Reading a minibinder's interface with an ECF sigma factor

The target, an RNA polymerase ECF-type sigma factor from Flavobacteriaceae: MNHKVLNELLKKGDEHSFTLIFEALYQPLVAYMMQYVDKAADAEDIAQNTFIKLWERKDHLDLNISVKSYMYSTAYNMFIDTYRKKKKQQTYLDQLKSETLVSLTEEPDELLEHKLKLVAKAVEALPERCRLIFIMHKKQGHSHKEIAHQLRISTKTVEAQLRIAYTRLREELKNRPDLYLMVVTAKSPIFK

The starting binder, 63 residues long: MSDRPLTASERKELFKIALRLHIAKTLGDEERAEEIREELEEFVKEYPAAQARVDSYRESGLI

A model of the two together, with the target as the first chain:
Amino acid sequence: MNHKVLNELLKKGDEHSFTLIFEALYQPLVAYMMQYVDKAADAEDIAQNTFIKLWERKDHLDLNISVKSYMYSTAYNMFIDTYRKKKKQQTYLDQLKSETLVSLTEEPDELLEHKLKLVAKAVEALPERCRLIFIMHKKQGHSHKEIAHQLRISTKTVEAQLRIAYTRLREELKNRPDLYLMVVTAKSPIFK
Amino acid sequence: MSDRPLTASERKELFKIALRLHIAKTLGDEERAEEIREELEEFVKEYPAAQARVDSYRESGLI
Repeated sequence: MNHKVLNELLKKGDEHSFTLIFEALYQPLVAYMMQYVDKAADAEDIAQNTFIKLWERKDHLDLNISVKSYMYSTAYNMFIDTYRKKKKQQTYLDQLKSETLVSLTEEPDELLEHKLKLVAKAVEALPERCRLIFIMHKKQGHSHKEIAHQLRISTKTVEAQLRIAYTRLREELKNRPDLYLMVVTAKSPIFK
Repeated sequence: MSDRPLTASERKELFKIALRLHIAKTLGDEERAEEIREELEEFVKEYPAAQARVDSYRESGLI
């Protein structure tokens, strides 16, 4: 379906168009969130809240952005908000702190600016091809198939390039798993 | 135990019913909302484990 026409129908509150989007995107969106959360129930909660937000905010939908990109980016931001809350309370930081006395109190976080700088540096250090494909997939929510089509390459090539990106990012950030999480969850520009 | 957890497919279907109910209510379509509410009740009869999730949807205001 032409996504400009779809966006116009959604903006007018067309229930049929919304249902088609739900059937097409719900399970892929849950699967996308499973890359970031441990429990299926948590991934489902994020996906569900993303669909509720789409319906409630359809009047503000940007007609020039695909609904798929919007949904993936919105889900990512919901995950980031959840991750920030968990980080202040968490088992993940508790594991890191059990040895190091990296304060169990909250760190103030101007550290966020520093972390974002390190994350951007690691992503920029990726080879150009895999960096582009990584950004298209992770920040913009494009499928392997859509990336392959847009770049005129095979889906096998897309998968190989993402594997290279993950491998390099994991190695670069092996001592900073919190930064690795930020790298894979960096905001999509389409939210702005 | 007699009540098994819902499968992923059943959880999707339950949320879809709840979402359709939410939509009907936001559009003011009371007749359709009532029909969907009956679908929801029938779903919970078939899958009793769904009751906890239905309760959560009500508490959150989705339905």

The site is mostly helical. Target residues F18, F22, Y26, F51, I52 and W55 offer an aromatic and hydrophobic surface, accompanied by polar Q48 and acidic E15, E23, E44 and D45. The binder meets it mainly with its first helix.

All structures and changes in binding here come from computation, not experiment. Mutations are always in the binder, and each variant is built on and compared with the incumbent, the best design so far.

1. Binder R11 packs against target E44 and forms a salt bridge with it. Does R11H bind more tightly or more loosely? Result: more loosely, by prediction. No reliable pose emerges. Histidine is shorter and mostly uncharged, so it probably cannot replace the salt bridge.

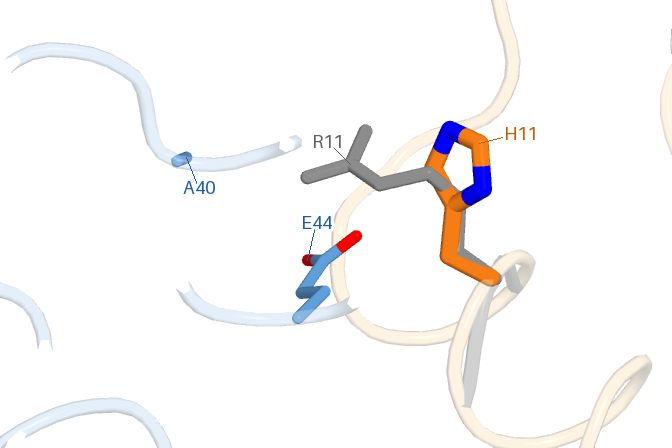
R11H overlaid on the earlier pose near target A40 and E44, with the old side chain gray, the new one orange and target residues blue. Here and below, any dashes link polar atoms that lie close in one sampled model; the text counts only contacts that most of the models share.

2. Binder L19 rests on target F18 and F22, and binder I23 on target E15, F18 and W55. Is L19I + I23T better, worse or equivalent? Result: predicted to be about equivalent, so the incumbent stays. I19 keeps only target F18, while T23 touches target D14 and E15 and hydrogen-bonds to W55. Binder R20 gains a salt bridge to target E15, but binder T26 and L27 lose W55. Gains and losses may cancel.

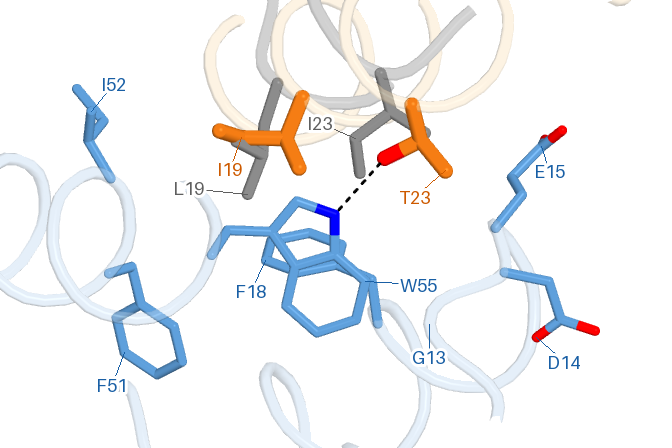
L19I + I23T with target D14, E15, F18 and W55.

3. Binder F15 sits against target F22, Q48 and I52. Is complex formation favoured or disfavoured by F15R? Result: strongly disfavoured in the model. The binder has no dependable placement, plausibly because a charge is costly to bury in this largely hydrophobic spot.

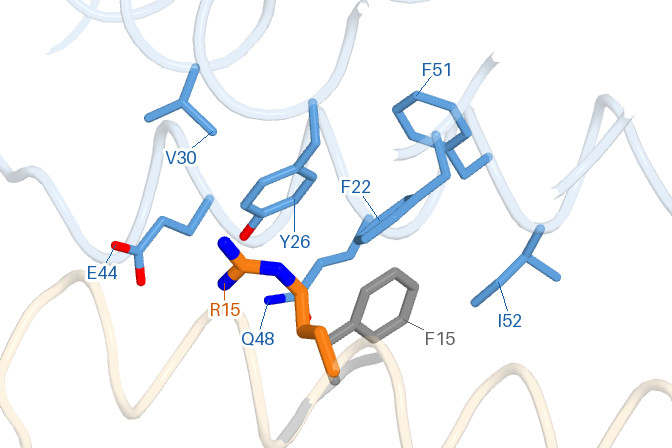
F15R overlaid on the earlier pose near target F22, Q48 and I52.

4. Binder L19 and I23 cover the target's aromatics, and R32, on the binder's second helix, pairs with target E15. Does L19A + I23T + R32I tighten or loosen binding? Result: the prediction is much looser. The pose is too uncertain to read. I23T was tolerated in variant 2, so suspicion falls on alanine's small size or the missing R32 charge, though neither is isolated.

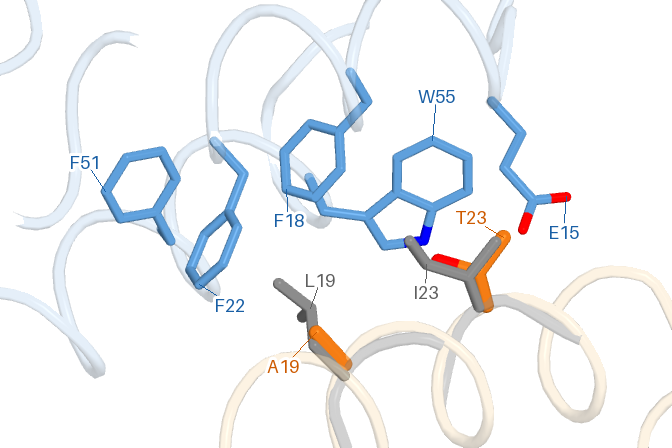
L19A and I23T overlaid on the earlier pose near target E15, F18, F22 and W55.

5. Binder F15 touches target F22, Q48 and I52, and binder L27 leans on target W55. How does F15I + L27K rate? Result: a better predicted binder, and the new incumbent. I15 packs against target F22, Y26 and Q48. K27 keeps W55 and hydrogen-bonds to the target's G13 backbone, while binder L19 reaches target I52 and binder R20 pairs with target E15. Lysine may suit this edge by combining a greasy stem with a polar tip, but the credit belongs to the pair.

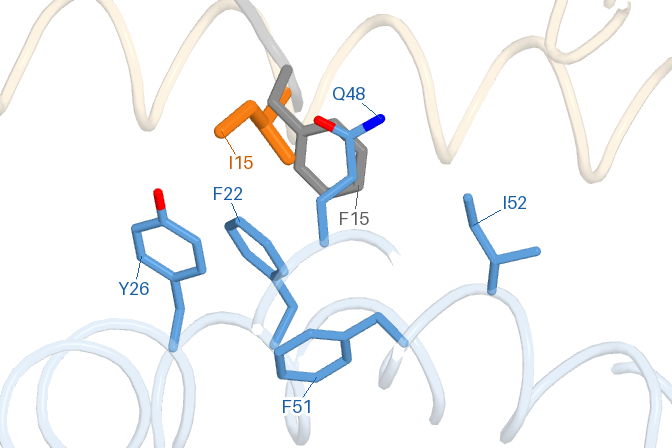
F15I with target F22, Y26, Q48 and I52.

6. Binder L19 now contacts target F18, F22, F51 and I52, and binder I23 still meets target E15, F18 and W55. Does L19F + I23M favour the complex? Result: it is predicted to disfavour it strongly. Both keep their partners, and F19 adds target Q48. However, the binder loses its R20 salt bridge, K27 packing on target W55 and Y57 hydrogen bond to target Q48. Extra bulk may unsettle the neighbours.

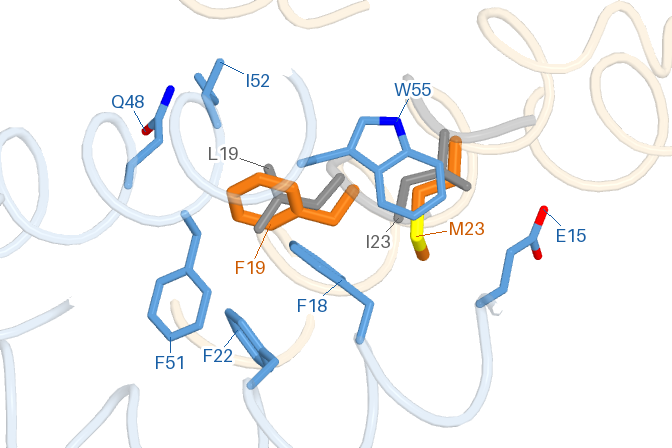
L19F + I23M with target F18, F22, Q48 and W55.

7. Binder R11 pairs with target E44, and binder L19 lies in the hydrophobic centre. Is binding tighter or looser with R11K + L19T? Result: far looser, as computed. K11 preserves the salt bridge. T19 hydrogen-bonds to target Q48 but keeps only F18 of its hydrophobic partners, and binder T26 and K27 lose their hydrogen bonds. The small, polar threonine is the likelier cause.

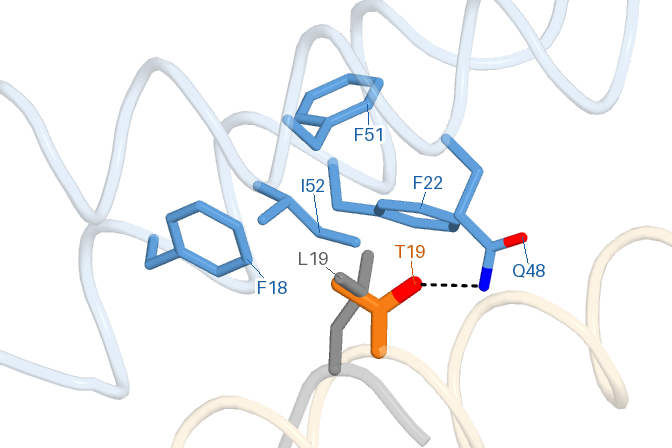
L19T with target F18, F22, Q48, F51 and I52.

8. Binder K12 lies along target F22, Y26 and Q27 and pairs with E23, while binder K27 touches target G13 and W55. Better, worse or equivalent for K12R + K27R? Result: a much worse binder in the model. R27 retains both contacts, and R12 keeps its packing but loses the salt bridge. Preserving charge need not preserve fit.

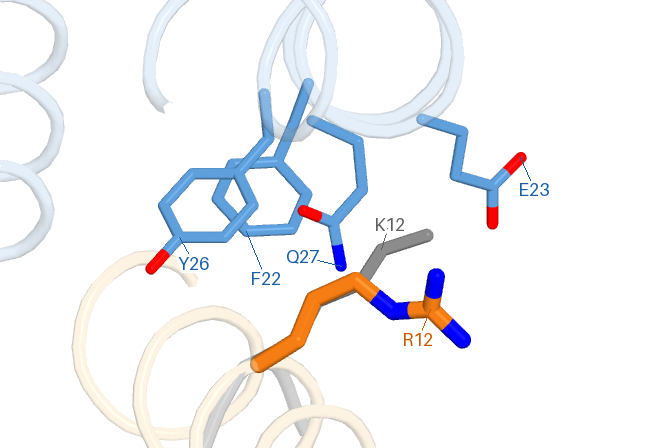
K12R, from the double mutant, with target F22, E23, Y26 and Q27.

9. Is the complex favoured or disfavoured by K12R alone, replacing the lysine that pairs with target E23? Result: disfavoured, the prediction says, though less than in variant 8. Packing again survives without the salt bridge. Arginine's broad head may fit poorly here, and the comparison suggests K27R carried an additional cost.

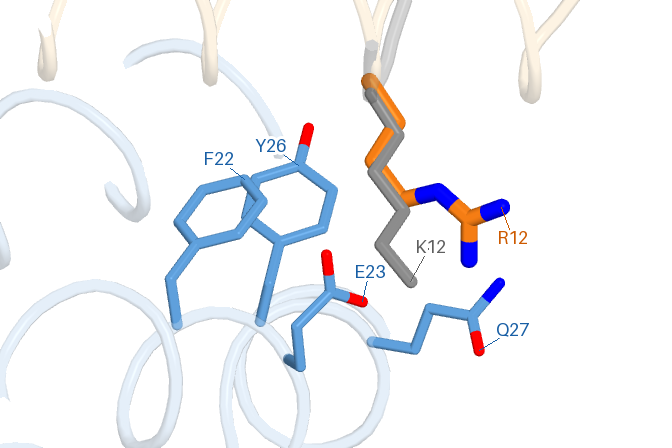
K12R alone with target F22, E23, Y26 and Q27.

10. S56, on the binder's third helix, has no consistent contact with the target. Does S56K bind more or less tightly? Result: more tightly by prediction, so it becomes the incumbent. K56 has no lasting contact either. Attraction to the acidic site or a steadier helix might help, but contacts do not explain the gain.

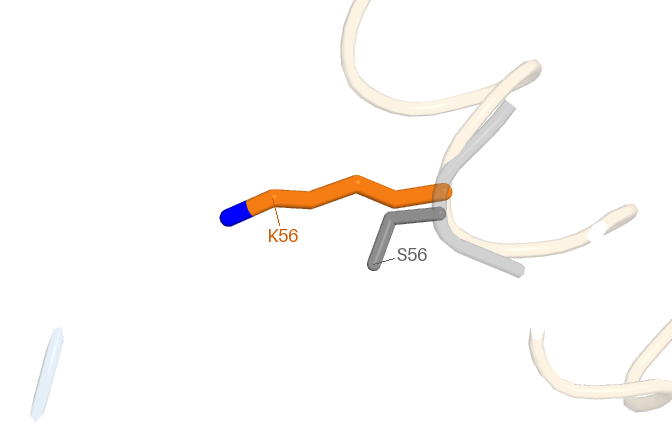
S56K, with no target residue close enough to draw.

11. Binder I15 touches target F22, Y26 and Q48, and binder Y57 packs against and hydrogen-bonds to Q48. What is the verdict on I15F + Y57M? Result: a better computed binder, carried forward. The restored F15 trades target Y26 for I52, M57 makes no regular contact, and binder K16 picks up target T19. The ring may fill its space well enough to offset losing the tyrosine, but the mutations are not separated.

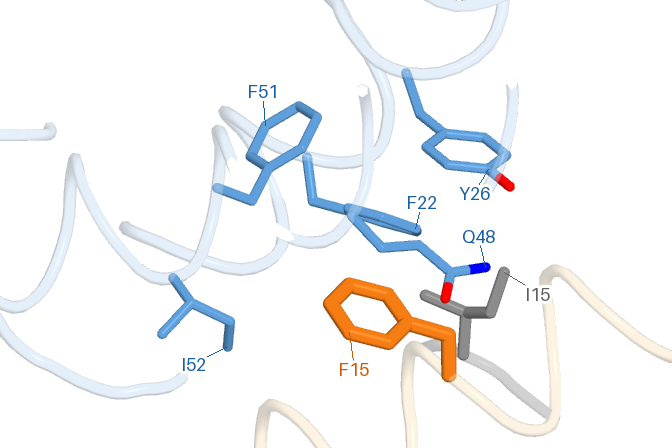
I15F with target F22, Y26, Q48 and I52.

12. M1, at the binder's N-terminus, makes no persistent target contact. Does M1N help or hinder complex formation? Result: it is predicted to hinder it greatly. N1 also stays clear of the target. Binder K16 and R20 lose packing on target T19 and E15 respectively, while small contacts appear elsewhere. None of this accounts for so large a drop.

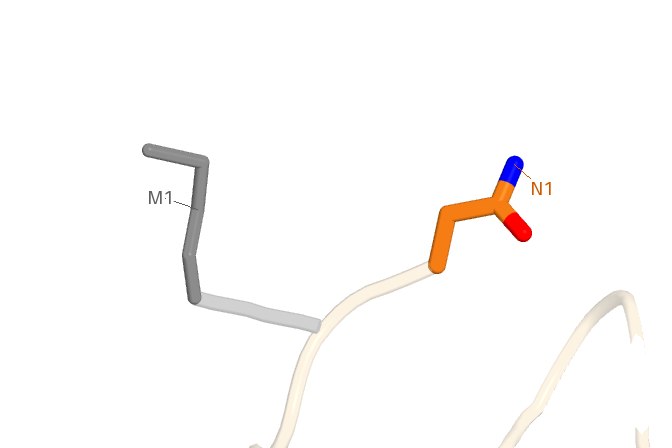
M1N, with the old binder overlaid on the new pose and no target residue close enough to draw.

13. Binder F15, L19 and I23 span the target's surface from Q48 across F22 and F18 to W55. Is F15Y + L19M + I23A tighter or looser? Result: much looser in the model. Y15 leaves target F22 and I52 for Y26 and E44, hydrogen-bonding to D45. M19 keeps its partners, but A23 retains only target W55. Thinner hydrophobic coverage probably outweighs the new bond.

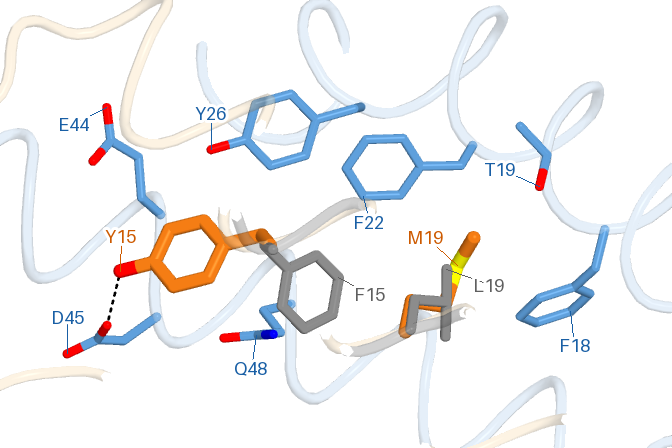
F15Y and L19M with target F18, F22, Y26, D45 and Q48.

14. Binder T26 hydrogen-bonds to target W55, binder K27 touches target W55 and G13, and binder K56 has no regular partner. How does T26S + K27L + K56S compare? Result: far worse predicted binding. S26 keeps its hydrogen bond, but L27 cannot make the one to target G13. Removing two lysines that arrived with earlier gains plausibly matters, though T26S may contribute.

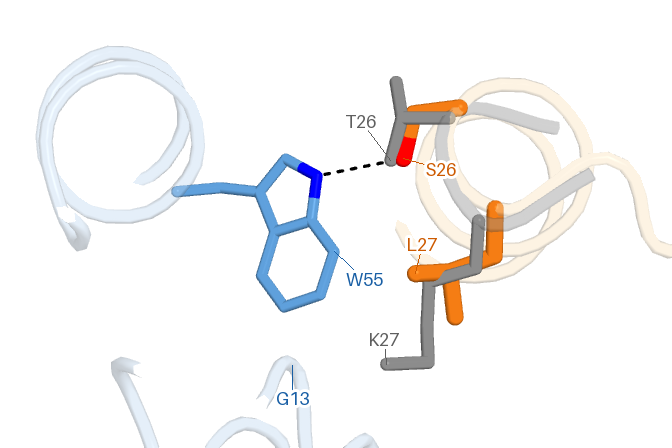
T26S and K27L with target G13 and W55.

15. Binder K12 and R20 form salt bridges with target E23 and E15 respectively, and binder F15 packs on target F22, Q48 and I52. Is the complex favoured by K12Q + F15W + R20E? Result: heavily disfavoured, as modelled. The pose shifts and both bridges disappear, although Q12 hydrogen-bonds to target Q27 and W15 keeps the old ring's partners. Repulsion between binder E20 and target E15 is one candidate cause, and tryptophan's bulk another.

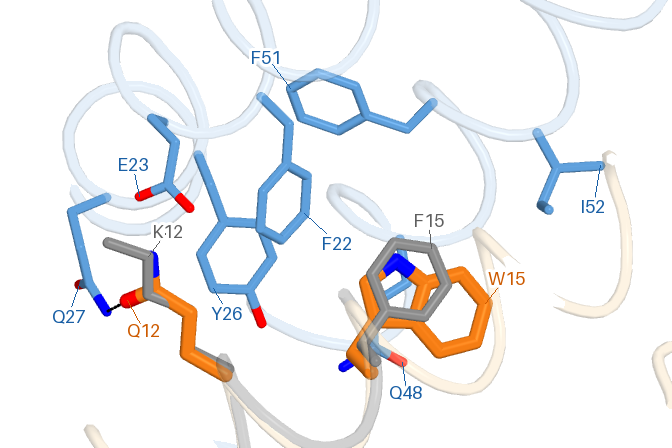
K12Q and F15W with target F22, E23, Q27, Q48 and I52.

16. Binder K12 packs on target F22 and Y26 besides pairing with E23. Does K12A tighten or loosen binding? Result: neither; predicted binding is about the same, and the incumbent stays. A12 touches only target Y26, and binder L19 loses its aromatic contacts. The salt bridge therefore seems dispensable, which suggests arginine's problem here was its shape.

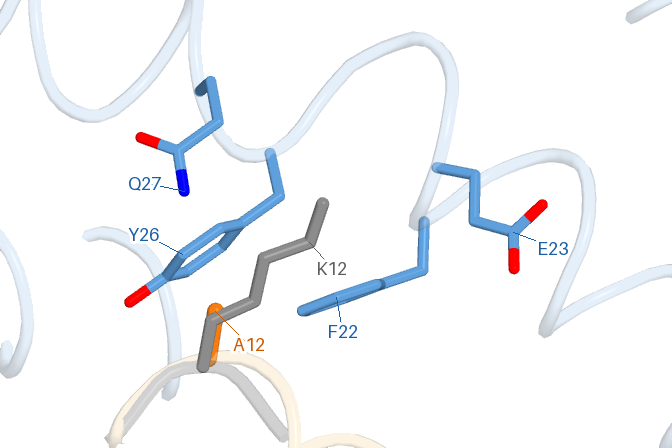
K12A with target F22, E23 and Y26.

17. Binder R53 and M57 have no consistent target partners, and binder L62 packs against target I52. Is R53I + M57Y + L62A better, worse or equivalent? Result: better by prediction, and the new incumbent. Y57 regains its hydrogen bond to target Q48. A62 only grazes target I52, which binder H22 now packs against, and binder I53 makes no stable contact. The restored bond may help, but no mutation is isolated.

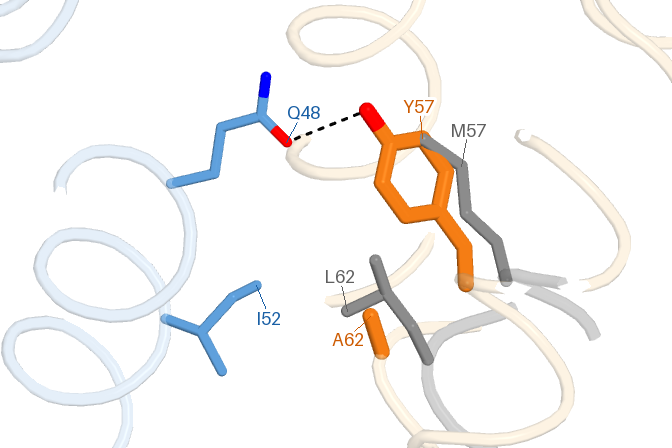
M57Y and L62A with target Q48 and I52.

The best design overall is variant 17: MSDRPLTASERKELFKIALRLHIAKTKGDEERAEEIREELEEFVKEYPAAQAIVDKYRESGAI

It differs from the start by L27K + R53I + S56K + L62A and is predicted to bind far better, with a confidently modelled interface. In this model, binder K56 forms a salt bridge with target D45, and binder H22 hydrogen-bonds to target E56.

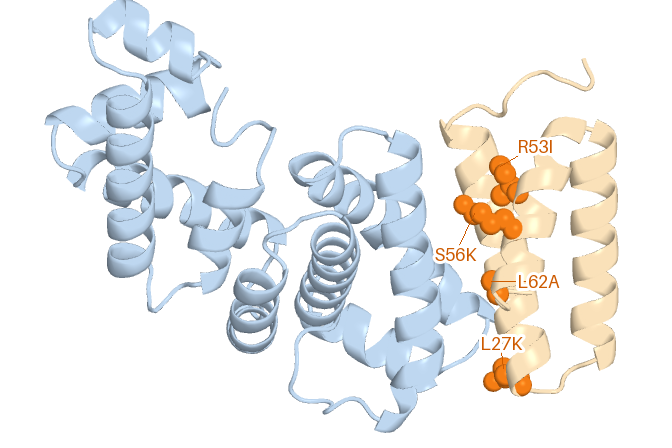
The final complex, with the target pale blue, the binder pale orange and side chains that differ from the start as orange spheres.

What does this target want? The predictions favour a hydrophobic stripe on the binder's first helix: phenylalanine or perhaps isoleucine at 15, and medium-sized side chains such as L19 and I23, covering target F18, F22, F51, I52 and W55. Around it they favour positive charge, with binder R11 facing target E44, binder R20 and R32 facing target E15, and binder K56 near target D45. Hydrogen bonds complete the rim, from binder T26, K27 and Y57 to target W55, the G13 backbone and Q48 respectively. Binder position 12 accepts lysine or alanine.

The predictions argue against histidine at binder position 11 and arginine at 12 or 15. On weaker evidence from combined mutations, they also discourage a small or bulky residue at 19, an acid at 20 and replacing the lysine at 27.